The target is the protein component of ribonuclease P from Bacteroidota, part of the enzyme that trims the 5′ ends of tRNA precursors. The site spans a helix and the neighbouring strands, where a patch of hydrophobic side chains is bordered by polar residues and lysines.

The target sequence: MTSRATFKRKEKLKSRKTIQKLFNEGKSFSNFPIKAIYLPVEKQDFALKAGFAVSSKNFKKAVERNRVKRLMRESYRVQKNYLSEQLISTGQQLVVFFIYTSKELPDYHQVFQQMQIVLERIGKAIAAK

The binder is a nanobody, which starts as: QVQLVESGGGLVQAGDSLRLSCAASGRTDDATPMGWFRQALGKEREFVAVIQALVGITYYTDSVKGRFTISRDNAKNTVYLQMNSLKPEDTAVYYCARSNTLSLRGYDDPSTYDYWGQGTQVTVSS

A model of the two together, with the target as the first chain:
């Protein structure tokens, strides 16, 4: 069994106070169908924490929103190690929120490719400071 | 392009309640903050309330805390301002505003908002 990518409790952005700080101070960008907002932070228990959201306007049924969230989390889970390893090596810590903005149910392959680009953009943005 | 249309203003007496609505249409990103501002005669436009509905964050100016509630309809691109226990000092034109970014940075500054409605008059008599 090769290494498997996991998405553990410590990697999930759940703190109400931290989410508020993220949205008050974070930088955001759009890479359709994904929007991201991110913020370097100090002193957290894991280098990279992530949260996911779906617009209620675009998906009125909870089952659809949950399906979209699962696809987003899965695409992130399998690709996040590139960014988290960069953060660890530089002693940086980051919180990020990903939002699905399309009205259409996602194709996993499209979400996978766009998440890769989003993660690379974030990594470059933090490195360029 | 975004169009914002306010409704629900009017003339009421002190102590009454009103609910303002702001319908957003056009090519919208519903993940961005929406807010309410007001402008009394002879005064600058001032912040009232903002909602980042995606994550459930709201802020209010101190003079309306506990009396006003900003909310968003889950299924619609509509934001509400429930105004209870109205005072003559609440008399103003109320404007709906929308940002084009996810961030709440500068939420109380009108210059951080990209789209504005035409306003609705609220008049509170004693």
């Amino acid at each position: 069994m090769t290494s498997r990518a996991t998405f553990k409790r410590k990697e999930k952005l759940k703190s109400r106070k931290t989410i508020q700080k993220l949205f008050n101070e974070g930088k955001s960008f759009s890479n359709f169908p994904i929007k991201a907002i991110y913020l370097p932070v100090e002193k957290q228990d894991f280098a990279l924490k992530a949260g996911f959201a779906v617009s209620s306007k675009n998906f009125k049924k909870a089952v659809e929103r949950n399906r979209v969230k699962r696809l987003m989390r899965e695409s992130y889970r399998v690709q996040k190690n590139y960014l988290s390893e960069q953060l660890i090596s530089t002693g940086q810590q980051l919180v990020v929120f990903f939002i699905y903005t399309s009205k259409e149910l996602p194709d996993y392959h499209q979400v996978f490719q766009q998440m890769q680009i989003v993660l690379e953009r974030i990594g470059k943005a933090i490195a360029a400071k | 392009q975004v169009q914002l249309v306010e409704s629900g203003g009017g003339l009421v007496q002190a102590g009454d309640s009103l609910r303002l609505s702001c319908a957003a249409s056009g090519r919208t990103d519903d993940a961005t903050p929406m807010g309410w501002f007001r402008q009394a005669l002879g005064k600058e436009r001032e912040f009232v309330a903002v909602i980042q509905a995606l994550v459930g964050i709201t802020y209010y100016t101190d003079s309306v805390k506990g009396r006003f509630t900003i909310s968003r309809d889950n299924a619609k691109n509509t934001v509400y301002l429930q105004m209870n226990s109205l005072k003559p000092e609440d008399t103003a034109v109320y404007y709906c505003a929308r940002s084009n970014t996810l961030s709440l940075r500068g939420y109380d500054d009108p210059s951080t908002y990209d789209y504005w409605g035409q306003g609705t008059q609220v008049t509170v008599s004693s």

Numbering runs sequentially along each chain, with no antibody scheme. All structures and changes in binding here come from computation rather than measurement.

At the start, the binder's CDR2 loop lies against target I19, Q20 and F23, CDR3 runs past target F23, N24 and I37, and CDR1 reaches target K35 and K57. Each variant is built on the best design so far, the template, and compared with it.

With T28->S in CDR1, the binder is predicted to hold the target about as firmly. Threonine hydrogen-bonds to target K57, while serine only grazes it, so that bond seems to be worth little. The template keeps T28.

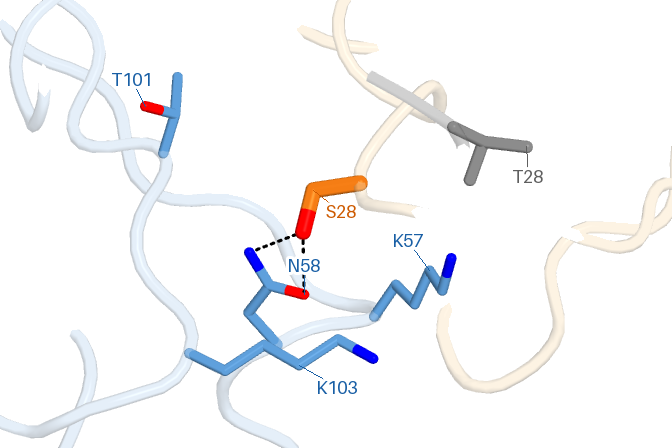
T28->S near target K57 and N58, with the old side chain gray, the new one orange and target residues blue. The close-ups each come from a single predicted structure, whose polar contacts are dashed; the text follows the consensus of the predictions, so the two can differ.

Basically, I57->D in CDR2 pushes predicted binding sharply downward. Isoleucine rests against target Q20 and F23, and the variant cannot be placed reliably on the target. A charged carboxylate probably pays too much to shed its water beside an aromatic ring.

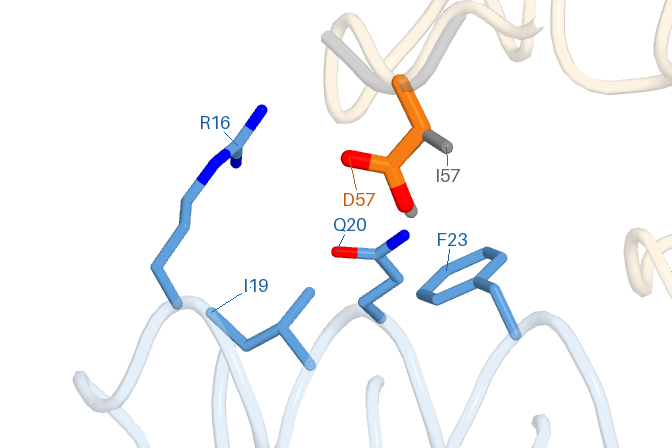
I57->D laid onto the template's pose, beside target Q20 and F23.

The binder with D29->S/L104->M is expected to bind less avidly than the template. In CDR1, D29 forms a salt bridge with target K35; in CDR3, L104 meets target F23 through both packing and a backbone hydrogen bond. The variant's pose is uncertain, and either the lost charge or the floppier methionine could be responsible.

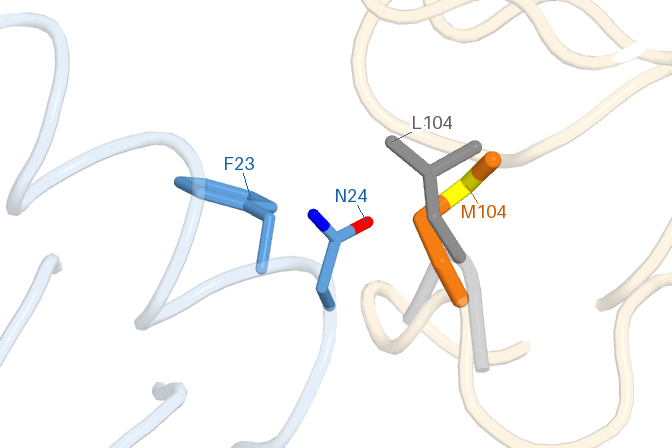
L104->M beside target F23 and N24.

The V55->L/I57->L change in CDR2 helps predicted binding, and this variant becomes the template. L55 keeps the backbone hydrogen bond to target R16 and the packing against I19 and F23, but leaves F97. L57 stays on target Q20 and leaves F23. Elsewhere some contacts lapse, while binder R27 gains target F32, A31 gains I99, and T32 hydrogen-bonds to K35. The benefit may come from how the whole binder settles, and neither leucine can be credited alone.

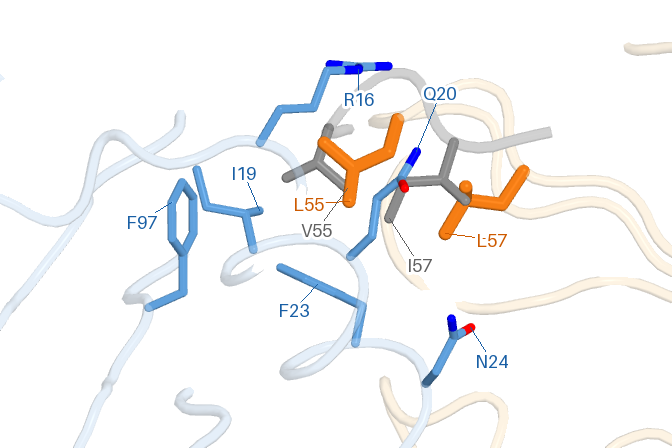
V55->L/I57->L among target R16, I19, Q20 and F23.

After D30->N/S103->F, the computed affinity is far lower, with no dependable pose. In the template, D30 of CDR1 only skims target S55 to K57, while S103 of CDR3 hydrogen-bonds to the backbone of target G26. Phenylalanine has no hydroxyl and may crowd that backbone, though removing an acid near a lysine could also matter.

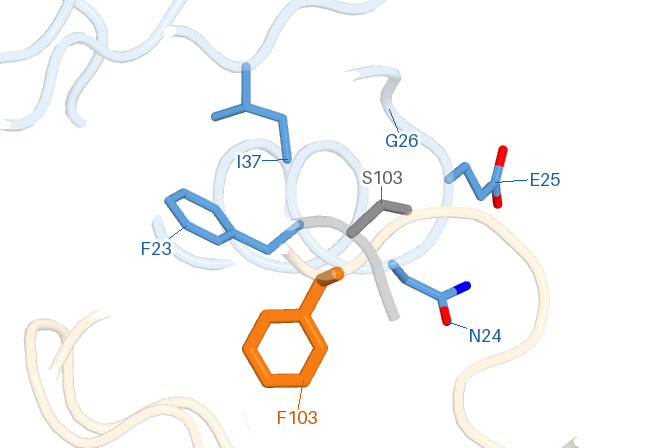
S103->F near target N24, E25 and G26.

With Q52->L/L55->M in CDR2, the modelled binder holds the target less firmly. L52 packs against target F23, which glutamine hardly reached. M55 touches target F23 and F97 but gives up I19 and the backbone bond to R16, and CDR1 loses its contact with target F32 and its hydrogen bond to K35. Adding grease around F23 apparently isn't enough.

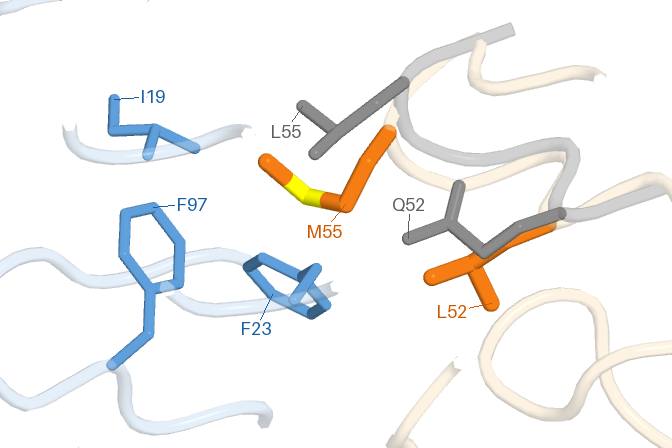
Q52->L/L55->M beside target I19, F23 and F97.

L55->F/L102->S pushes computed binding steeply downward and leaves the pose unresolved. In the template, L102 of CDR3 lies across target S28, K35 and I37, a surface that serine is probably too small and polar to cover. The bulkier ring at binder position 55, where leucine meets target I19 and F23, may add to the cost.

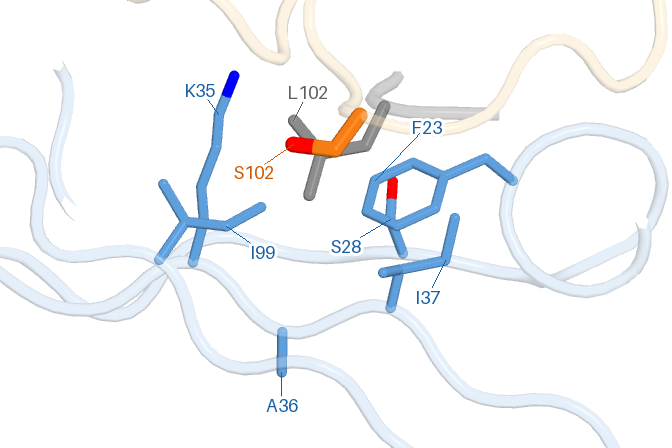
L102->S among target S28, K35 and I37.

The binder with L54->F in CDR2 is predicted to bind more avidly, and it becomes the template. Where leucine packed only against target A53, phenylalanine reaches F23, A53, F97 and I99. Binder L102 also picks up target F23 and A36, though it stops packing against S28. This is a lone edit, so the credit is clear, and the likely reason is that the broad ring fills a hydrophobic hollow that leucine left partly empty.

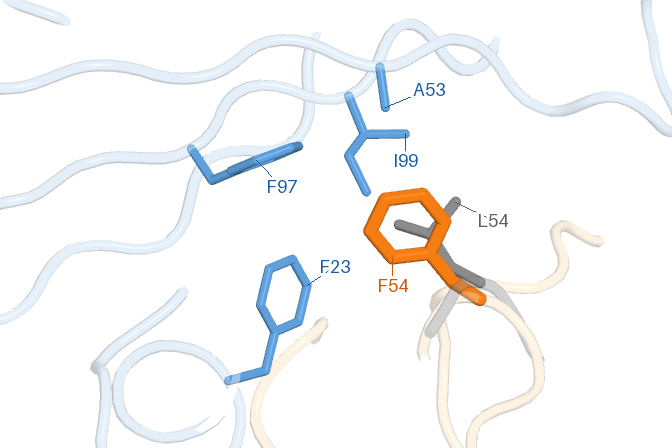
L54->F among target F23, A53, F97 and I99.

The T32->Q change in CDR1 hurts modelled binding. Threonine hydrogen-bonds to target K35, whereas glutamine merely brushes it. Glutamine can accept such a bond too, but here its amide seems to land out of position.

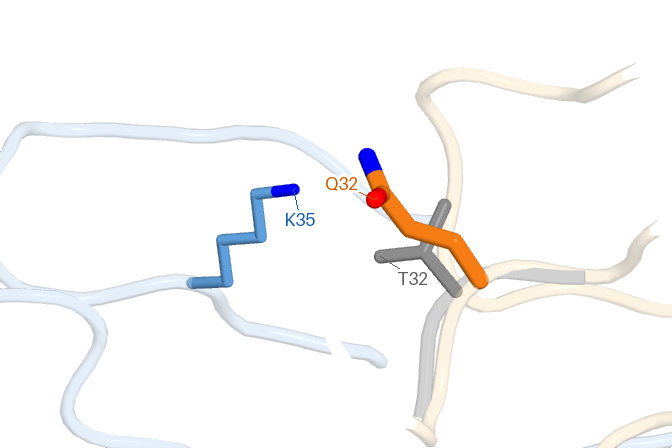
T32->Q next to target K35.

After L104->S in CDR3, the predicted affinity is much lower. The backbone hydrogen bond to target F23 survives, but the packing against target N24 goes, as does binder L102's contact with target A36. A new hydrogen bond from binder S103 to the N24 backbone doesn't compensate, which suggests that leucine's bulk helps seat the loop.

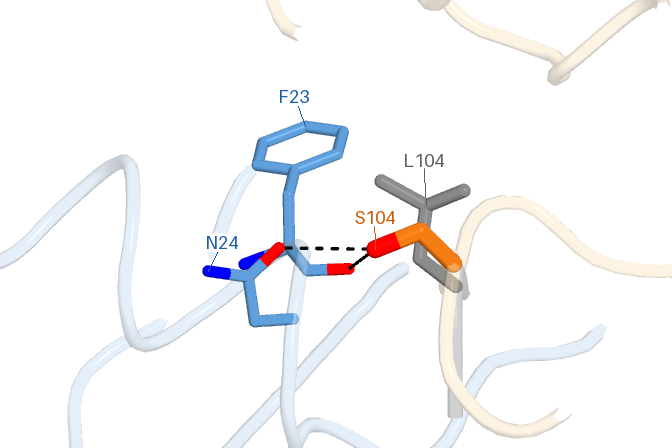
L104->S beside target F23 and N24.

With D29->V/L57->P, the binder is expected to hold the target far less firmly, and no trustworthy pose emerges. Valine cannot make D29's salt bridge to target K35. Proline replaces a leucine resting on target Q20 and may also distort CDR2. The two effects can't be separated.

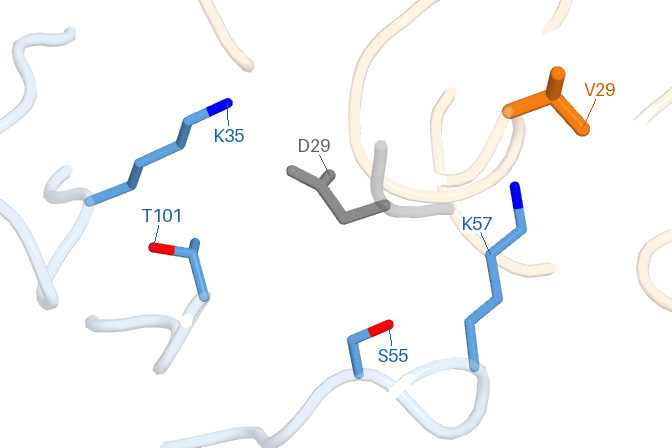
D29->V laid onto the template's pose, near target K35 and K57.

Basically, D29->S/F54->L/T101->S/D108->S sends predicted binding a long way down, with the binder's placement in doubt. The edits remove both the acid paired with target K35 and the ring that helped earlier. Those are likelier causes than the CDR3 edits, since T101 just leans on target S28 and D108 has no lasting contact.

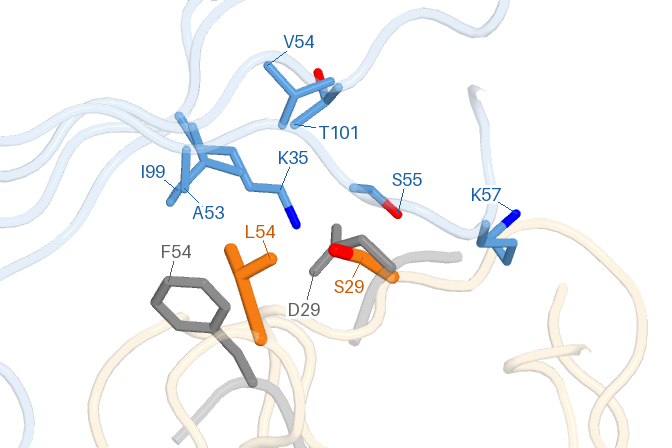
D29->S/F54->L with target K35, A53 and I99.

The binder with T32->E/Q52->N/T101->S/P110->E is computed to bind more avidly, and all four edits pass into the template. E32 turns the hydrogen bond with target K35 into a salt bridge, while binder D29 loses its own. Binder N100 gains a backbone hydrogen bond to K35, and binder R98 no longer holds its positive charge close to that lysine. The other edits do little directly: N52 grazes target F23, S101 eases off S28, and E110, like the proline, makes no steady contact. Better charge pairing around K35 is a plausible explanation, though no variant isolates E32.

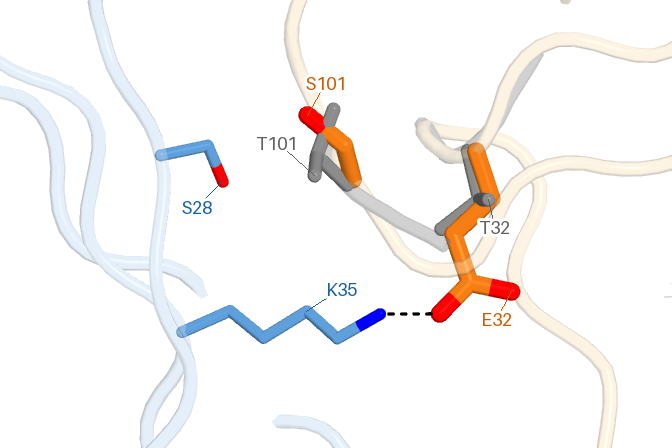
T32->E/T101->S beside target S28 and K35.

The E32->W/N100->Y change badly hurts predicted binding, and the variant finds no convincing pose. Both original residues engage target K35, from CDR1 and CDR3 respectively. Tryptophan cannot form the salt bridge, and two large rings may overcrowd the space around the lysine.

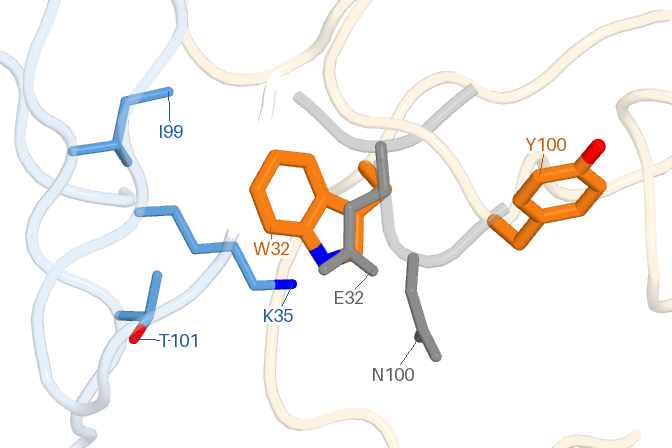
E32->W/N100->Y near target K35, I99 and T101.

After D29->S/E32->T/L55->F/N100->D, the modelled affinity is far lower. T32 touches target K35 without a salt bridge, D100 keeps the backbone bond to it, and S29 loses contacts that were already faint. F55 adds target F97 to I19 and F23, but its neighbour F54 loses F23 and F97, and binder L104 comes off target N24. The adjacent rings may compete for one patch, on top of the lost charge pair.

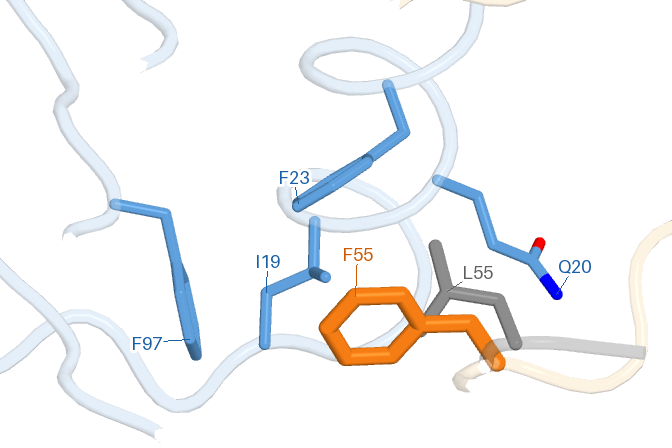
L55->F among target I19, F23 and F97.

The best design is therefore the variant made by T32->E/Q52->N/T101->S/P110->E, which also inherits L54->F/V55->L/I57->L. It is predicted to bind far better than the start, in a confidently modelled pose.

Its sequence: QVQLVESGGGLVQAGDSLRLSCAASGRTDDAEPMGWFRQALGKEREFVAVINAFLGLTYYTDSVKGRFTISRDNAKNTVYLQMNSLKPEDTAVYYCARSNSLSLRGYDDESTYDYWGQGTQVTVSS

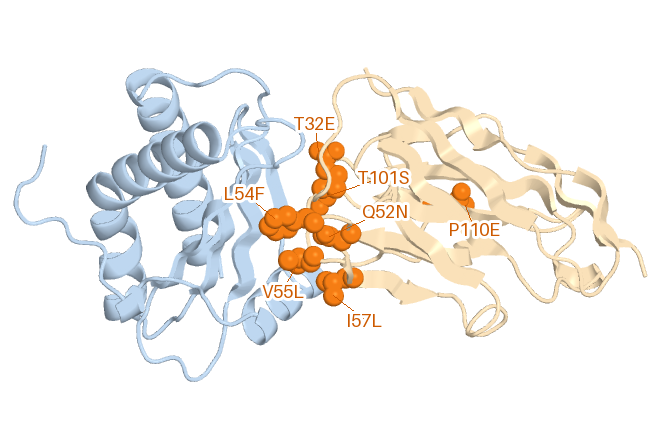
The whole final complex, with the target pale blue, the binder pale orange and the side chains that differ from the start as orange spheres.

The predictions favor a binder that covers the hydrophobic patch around target F23 and pairs an acid with target K35. In CDR2, that means phenylalanine at 54 against target F23, A53 and F97, with leucines at 55 and 57 along the helix. In CDR1, glutamate at 32 supplies the acid, although its support comes from combined edits. In CDR3, the favored residues are leucine at 102 across the strands, a small hydrogen-bonding serine at 103, and leucine at 104, whose backbone joins that of R105 in bonding to target F23 and N24.

Single edits argue against aspartate at binder position 57, glutamine at 32 and serine at 104. Combined edits warn, less specifically, against proline at 57, a second ring at 55, shrinking 102, large aromatics at 32, 100 or 103, and leaving target K35 without a salt-bridge partner.